The starting design was a 124-residue nanobody modelled against a DUF86 domain-containing protein from Methanoregula sp. All structures and outcomes here were computed, and none came from an assay.

Target: MSGRNTLELIHGILTEITKVSRLIEGYQYEDFYRDEQTYTMVTGCIRNLDTMARQMPTIIQVKYALLPWKELAALEEEVAHADTVTRPGVIWRICTETLPRIQPLVENLIEELEK

Starting nanobody: QVQLVESGGGSVQAGGSLRLSCAASGSISSIFLMAWFRQAPGKGREGVAVIFKGKPIYDAVKGRFTISQDNAKNTLYLQMNSLKPEDTAMYYCAATTRRSISGGVNDAEEYDYWGQGTQVTVSS

Computed backbone of the complex, before any changes:
Amino acid sequence: MSGRNTLELIHGILTEITKVSRLIEGYQYEDFYRDEQTYTMVTGCIRNLDTMARQMPTIIQVKYALLPWKELAALEEEVAHADTVTRPGVIWRICTETLPRIQPLVENLIEELEK
Amino acid sequence: QVQLVESGGGSVQAGGSLRLSCAASGSISSIFLMAWFRQAPGKGREGVAVIFKGKPIYDAVKGRFTISQDNAKNTLYLQMNSLKPEDTAMYYCAATTRRSISGGVNDAEEYDYWGQGTQVTVSS
């Protein structure tokens, strides 16, 4: 895998994380739970994150092991394993806890690669 | 059915500003996403900015372009500042009424309605 394709995938990951942050800005869980349109958009972003993480070559994942590639590649499975009652809460935790923790790691990696 | 008409394009020196407008008509209450795209010669259409329920959710030209809406006038705007020659392109307004989006909000394939475009030319 060329370094160019890797950087494009990493930028794509940051783009999806940023979209989620903007979509839920100012929301509490009750706002998110009741907003079908925002819920649909967030679910799509999570699917895109999973897809891009799965496309990342294993060699790159090992080289940049500070990023939780396996966690990103498991997001869709985590959502799918939740039942209908608990699924919105699982998605909300991804949006408010998981992705904010990962975002600075992605930003730092982009910064390192663009030096 | 949604109709989109862009305006505000033109020629400008590098460092200048332009504001693009997109007037929407028809079944506009059905619109799920609106966006600006651009296409430079020999390239595909590139997503520039996307707005969702009044919130800008995507921006390819960080800090220089601002997407906004005036719902009273059913008009989408793109404020373009600090223009560079590489911003030279045909700019398109786009909308989709589909609520199930399989790709990214910046992918042209997700948009069903397009204006005819307005040319922006930035000279050095």

Numbering runs sequentially along each chain, without an antibody scheme. The nanobody sat on a mostly helical surface. In CDR2, Phe52 lay against target Leu23, Gln37, Thr38 and Met41, while Lys53 formed a salt bridge with target Asp35. Binder Lys55, Ile57 and Tyr58 reached the target around Leu23 and Thr15. CDR1 contributed Phe32, against target Gln37 and Met41, and CDR3 met target Lys19 through Val105 and Asn106. Each round mutated the baseline, meaning the best design so far.

## Round 1: Lys55 and Asn106

The sequence containing p.Lys55Leu and p.Asn106Ser was predicted to bind far more loosely than the baseline. Lys55 had hydrogen-bonded to the backbone of target Leu23, and Asn106 to target Lys19. The variant had no reliable pose. Leucine's side chain cannot donate a hydrogen bond and serine has less reach, so either could have been responsible.

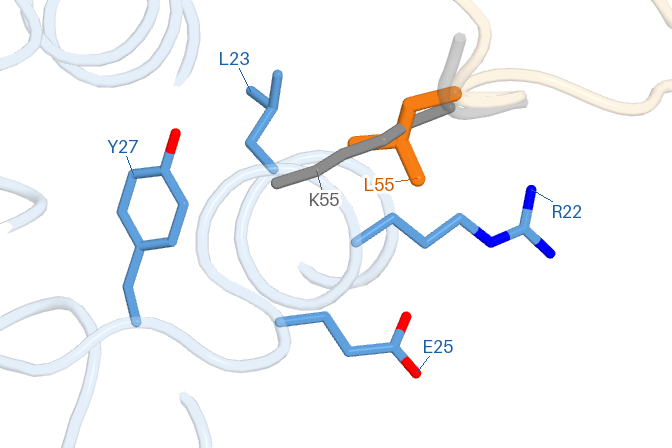
p.Lys55Leu laid onto the baseline pose near target Arg22, Leu23, Glu25 and Tyr27, with the old side chain gray, the new one orange and target residues blue. Here and below, any dashes link polar atoms that lie close in one sampled model; the text follows the consensus of the predictions, so the two can differ.

## Round 2: Arg99 and Gly104

The binder bearing p.Arg99Ser and p.Gly104Pro engaged the target less tightly in the model. These CDR3 residues had only grazed the target, Arg99 at Gln37 and Thr40, and Gly104 at Lys19 and Asn48. The variant's placement was uncertain. Proline may have constrained the loop unfavorably, but its effect was not isolated.

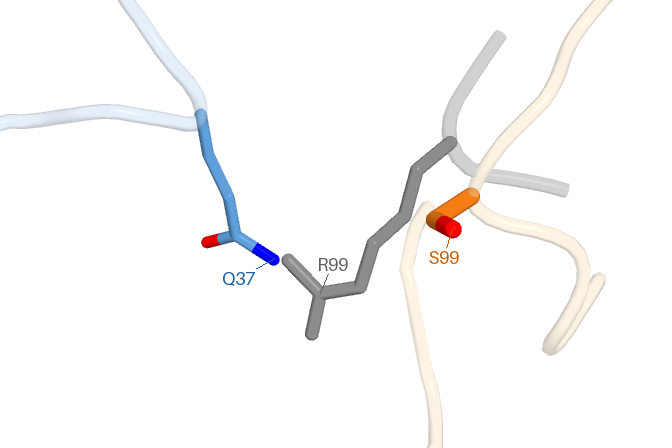
p.Arg99Ser beside target Gln37.

## Round 3: Val105

With p.Val105Tyr applied, predicted binding was greatly reduced. Val105 in CDR3 had rested against target Lys19, and no dependable pose emerged with tyrosine. A large ring probably did not fit where a compact side chain had sat.

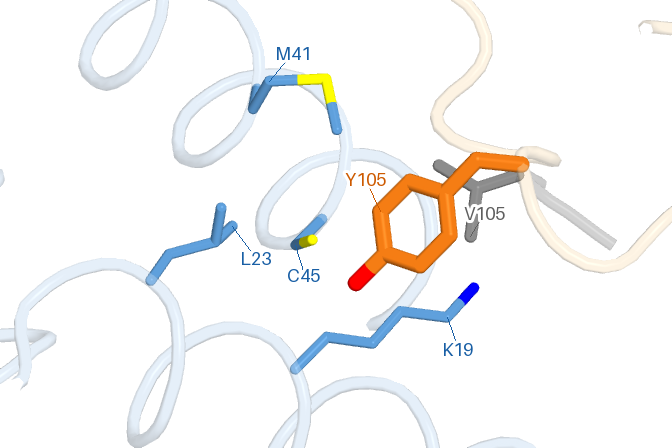
p.Val105Tyr among target Lys19, Leu23, Met41 and Cys45.

## Round 4: Ile57

The sequence containing p.Ile57Ala was expected to bind much more loosely. Ile57 had made a hydrophobic contact with target Leu23, and the variant could not be placed with confidence. A lone methyl group presumably covered that leucine poorly.

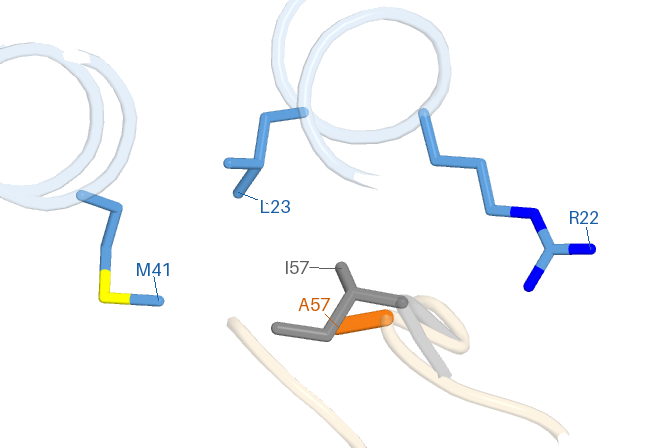
p.Ile57Ala on the baseline pose, near target Arg22, Leu23 and Met41.

## Round 5: Ile101

The binder bearing p.Ile101Phe was predicted to engage far less tightly. Ile101 in CDR3 had merely brushed target Arg47, and the variant had no settled pose. So light a contact did not explain the loss, though the rigid ring may have disturbed the loop.

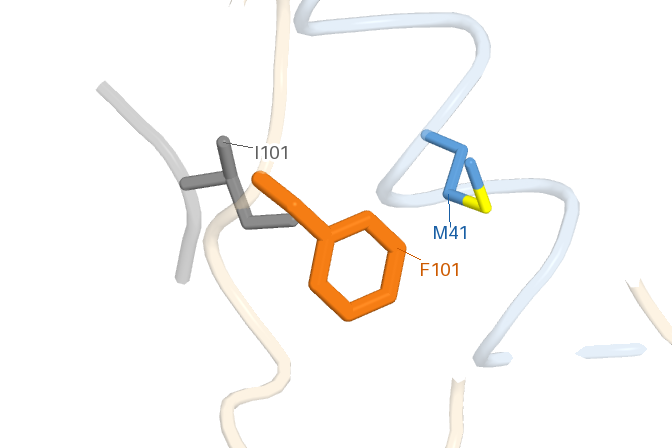
p.Ile101Phe near target Met41.

## Round 6: Phe52 and Tyr58

With p.Phe52Tyr and p.Tyr58Gly applied, computed binding dropped sharply, and the pose became uncertain. One mutation added a hydroxyl to the ring nestled among target Leu23, Gln37, Thr38 and Met41. The other removed the ring lying on target Thr15. Either a crowded hydroxyl or lost packing could have accounted for it.

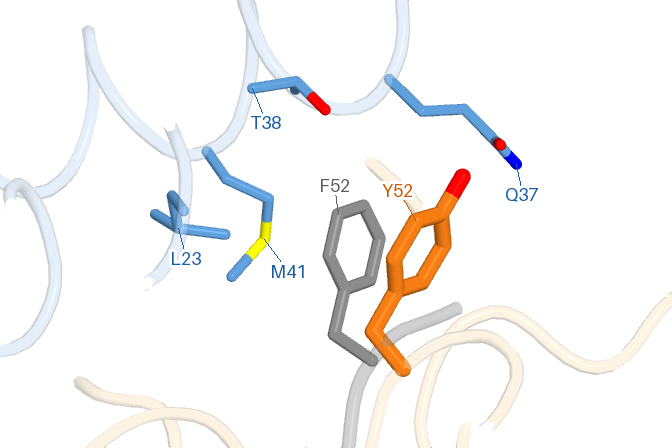
p.Phe52Tyr on the baseline pose, amid target Leu23, Gln37, Thr38 and Met41.

## Round 7: Lys55 and Tyr58

The sequence containing p.Lys55Val and p.Tyr58Phe bound far more loosely in the prediction, with no trustworthy pose. Phenylalanine retained a ring that could cover target Thr15, whereas valine could not supply lysine's hydrogen bond to target Leu23. That made position 55 the likelier culprit, without proving it.

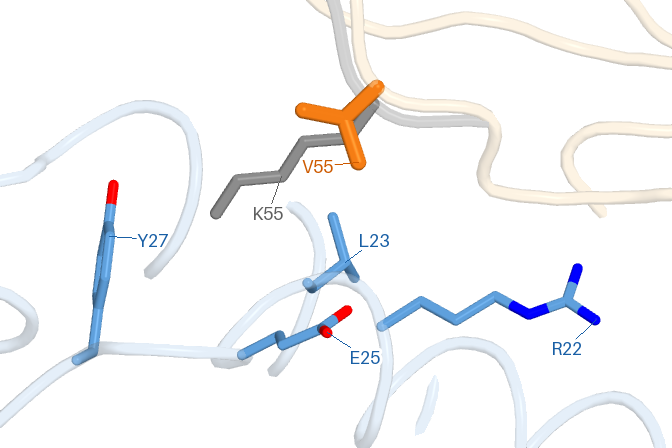
p.Lys55Val on the baseline pose, near target Arg22, Leu23, Glu25 and Tyr27.

## Round 8: Phe52 and Pro56

The binder bearing p.Phe52Asp and p.Pro56Asp was expected to engage much less tightly. Its orientation was unresolved. Pro56 had only skimmed target Arg22, but Phe52 had covered target Leu23 and Met41, where burying a carboxylate would probably be costly. Losing proline may also have loosened CDR2.

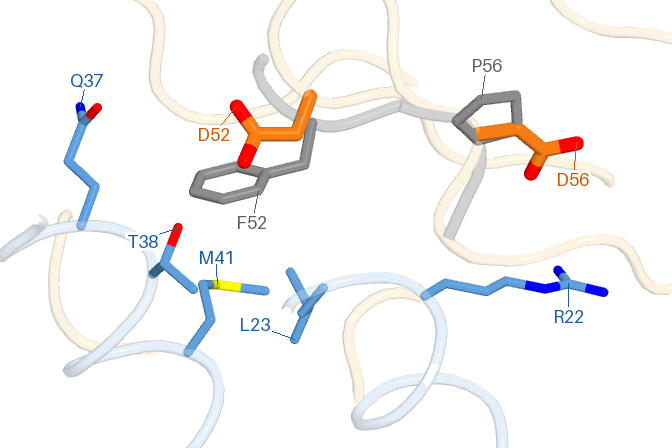
p.Phe52Asp and p.Pro56Asp on the baseline pose, near target Arg22, Leu23, Gln37, Thr38 and Met41.

## Round 9: Leu33 and Arg99

With p.Leu33Met and p.Arg99Asn applied, predicted binding was enhanced, and both were carried into the new baseline. Met33 in CDR1 grazed target Met41, as leucine had. Asn99 kept arginine's faint contact with target Thr40 but lost the one with Gln37. These small differences did not explain the gain, and neither mutation could be credited alone.

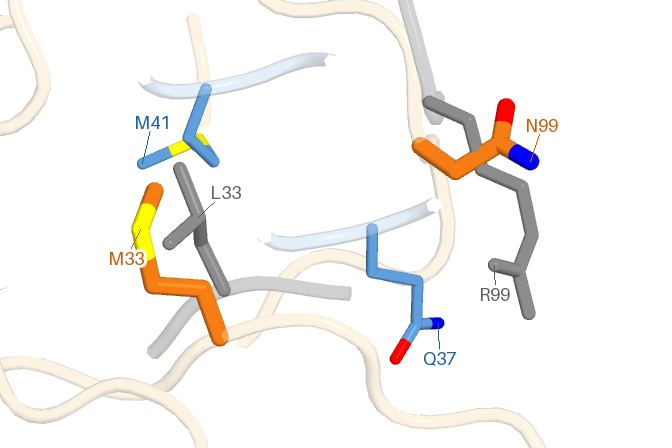
p.Arg99Asn and p.Leu33Met near target Gln37 and Met41.

## Round 10: Pro56 and Ile57

The sequence containing p.Pro56Phe and p.Ile57Met was predicted to bind far more loosely and found no convincing pose. Pro56 had lain lightly against target Arg22, and Ile57 against target Leu23. Both replacements were hydrophobic, so altered shape or loop flexibility seemed the more plausible cause.

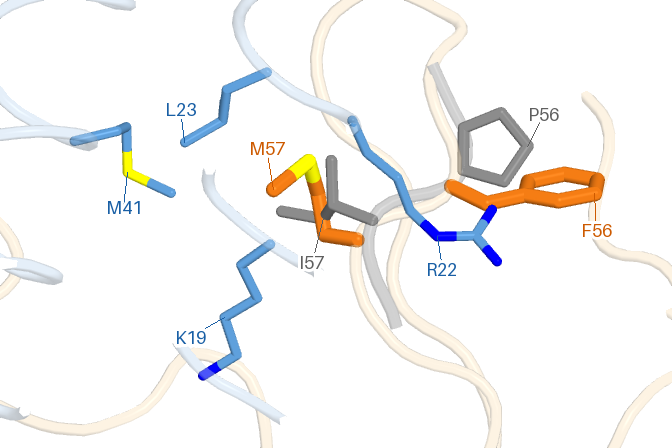
p.Ile57Met and p.Pro56Phe near target Lys19, Arg22, Leu23 and Met41.

## Round 11: Gly104

The binder bearing p.Gly104Gln engaged the target more tightly in the model and became the baseline. Gly104 had made no consistent contact in the preceding baseline, whereas Gln104 hydrogen-bonded to target Asn48. Glutamine apparently brought a polar partner within reach of that amide.

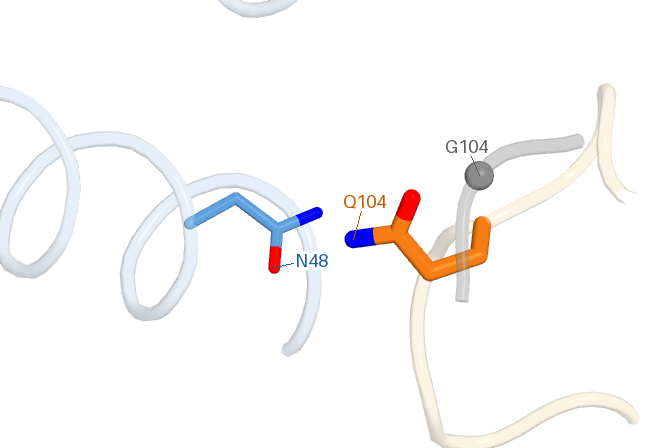
p.Gly104Gln beside target Asn48.

## Round 12: Phe52 and Ser100

With p.Phe52Leu and p.Ser100Gly applied, expected binding fell steeply, leaving no reliable pose. Leucine offered less surface than phenylalanine for target Leu23, Gln37, Thr38 and Met41. Ser100 had only brushed target Thr40 and Met41, although glycine could also have made CDR3 floppier.

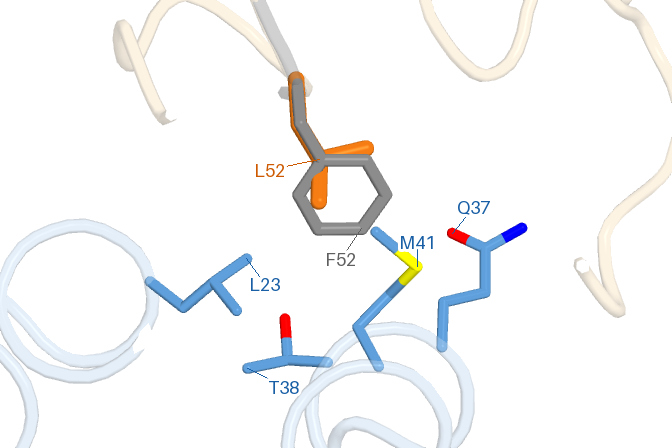
p.Phe52Leu on the baseline pose, amid target Leu23, Gln37, Thr38 and Met41.

## Round 13: Ile57

The sequence containing p.Ile57Pro was computed to bind much more loosely, and its placement was doubtful. In this baseline, Ile57 lay against both target Lys19 and Leu23. Proline probably lacked the reach for that packing and may have bent the backbone too.

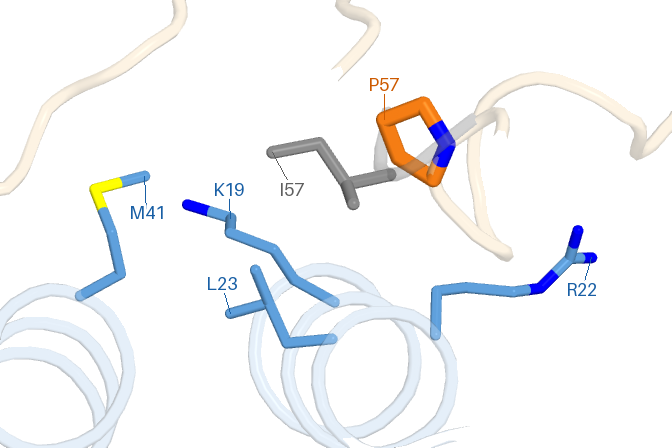
p.Ile57Pro on the baseline pose, near target Lys19, Arg22, Leu23 and Met41.

## Round 14: Phe52

The binder bearing p.Phe52Pro was predicted to engage far less tightly, without a dependable pose. This mutation isolated the loss of the aromatic ring against target Leu23, Gln37, Thr38 and Met41. It supported a central role for Phe52, though backbone distortion could have contributed.

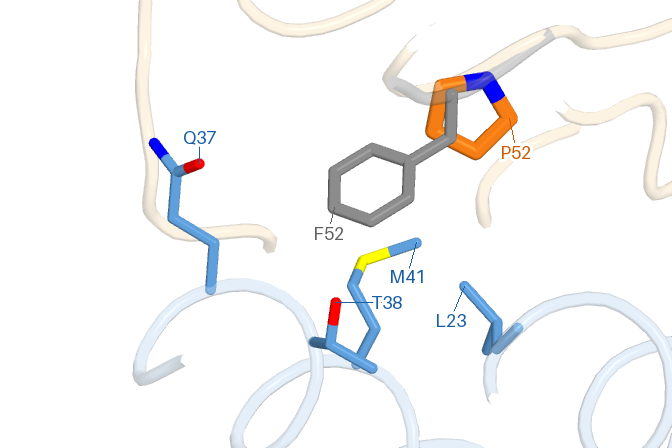
p.Phe52Pro on the baseline pose, amid target Leu23, Gln37, Thr38 and Met41.

## Round 15: Ile101 and Ser102

With p.Ile101Phe and p.Ser102Val applied, modelled binding was reduced. Ile101 had by now packed against target Thr40 and made a backbone hydrogen bond to target Arg47. Phe101 leaned on target Met41 instead. Val102 lost serine's light contacts with target Gly44 and Asn48, and binder Gly103 lost its backbone hydrogen bond to target Lys19, suggesting that CDR3 had shifted.

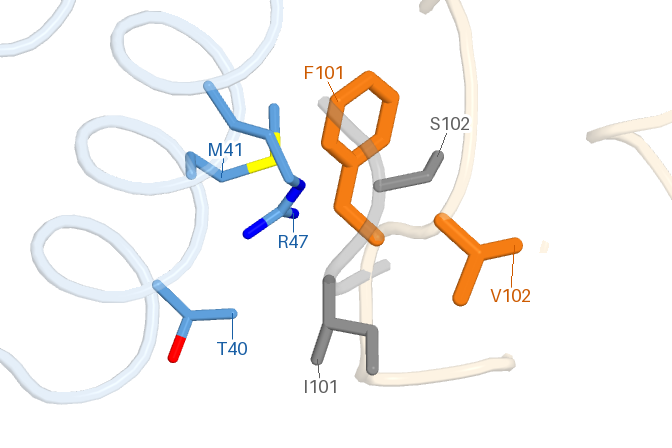
p.Ile101Phe and p.Ser102Val near target Thr40, Met41 and Arg47.

## Round 16: Lys55

The sequence containing p.Lys55Arg was predicted to bind more loosely. Arginine kept the hydrogen bond to the backbone of target Leu23 and added packing against target Tyr27, but binder Ile101 lost its packing on target Thr40. The bulkier group may have nudged the whole nanobody, so preserving charge and bonding was evidently not enough.

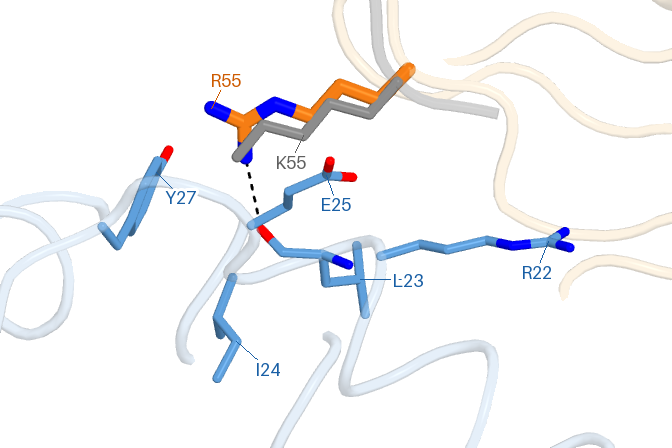
p.Lys55Arg near target Arg22, Leu23, Ile24, Glu25 and Tyr27.

## Round 17: Ile57 and Val105

The binder bearing p.Ile57Met and p.Val105Gln was expected to engage much less tightly. Met57 stayed on target Leu23 but traded Lys19 for Arg22. Gln105 stayed on target Met41 and replaced valine's packing against Lys19 with a hydrogen bond, while binder Gly103 lost its backbone bond to that lysine. The two branched side chains had perhaps held Lys19 in a more favorable arrangement.

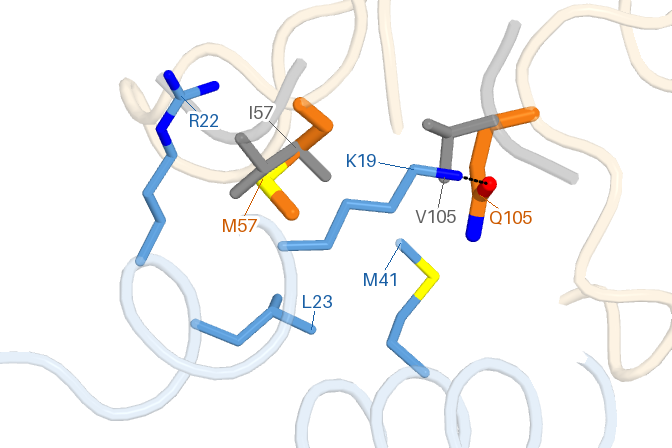
p.Ile57Met and p.Val105Gln near target Lys19, Arg22, Leu23 and Met41.

## Round 18: Lys55 and Ser100

With p.Lys55Tyr and p.Ser100Tyr applied, predicted binding was greatly reduced, and no clear pose emerged. Large rings replaced the lysine bonded to target Leu23 and the small serine beside target Thr40 and Met41. Crowding at either site was plausible.

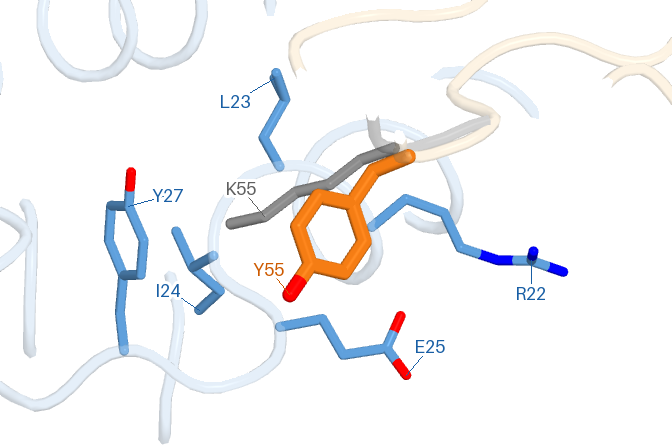
p.Lys55Tyr on the baseline pose, near target Arg22, Leu23, Ile24, Glu25 and Tyr27.

## Round 19: Ile101

The sequence containing p.Ile101Arg was predicted to bind far more tightly and became the baseline. Arg101 kept the packing on target Thr40 and the backbone hydrogen bond to target Arg47, despite bringing a like charge near the latter. Elsewhere, binder Met33 took over from Phe32 in packing against target Met41, and binder Lys53 gained packing and a hydrogen bond with target Gln37. The benefit may therefore have come from the interface settling differently, since the local contacts did not explain it.

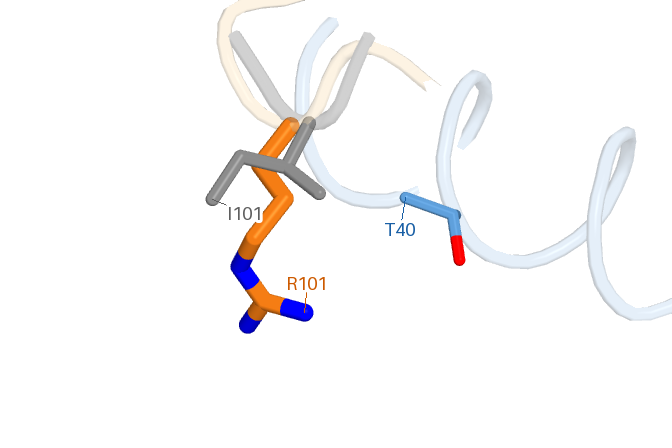
p.Ile101Arg beside target Thr40.

## The resulting design and its interface

The best design carried p.Leu33Met, p.Arg99Asn, p.Ile101Arg and p.Gly104Gln. Its interface was modelled with confidence, and it was predicted to bind far more tightly than the start.

Final nanobody: QVQLVESGGGSVQAGGSLRLSCAASGSISSIFMMAWFRQAPGKGREGVAVIFKGKPIYDAVKGRFTISQDNAKNTLYLQMNSLKPEDTAMYYCAATTRNSRSGQVNDAEEYDYWGQGTQVTVSS

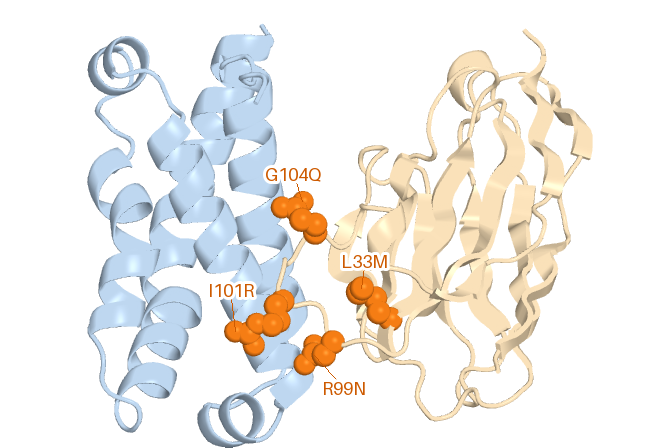
The whole final complex, with the target pale blue, the binder pale orange and side chains differing from the start shown as orange spheres.

The predictions favored preserving CDR2: aromatic Phe52 over target Leu23 and Met41, branched hydrophobic Ile57 against Leu23, and slender Lys55 bonding to the backbone of target Leu23 and Glu25. Binder Lys53 at target Asp35 and Gln37, and Phe32 at Gln37, also contributed contacts but were never varied. Tyr58, on target Thr15, was only changed in pairs.

In CDR3, they favored polar Gln104 facing target Asn48, long and flexible Arg101 along target Thr40, and compact Val105 against target Lys19 and Met41. The loop's backbone bonded to target Lys19, Arg47 and Asn48. Binder Met33 on target Met41 and Asn99 near target Gln37 and Thr40 were supported only as a pair.

The predictions argued against replacing Phe52 or Lys55, shrinking Ile57, putting aromatic rings at binder positions 101 or 105, and displacing the CDR3 backbone from target Lys19. They favored building on lightly engaged positions while leaving the close-fitting CDR2 contacts intact.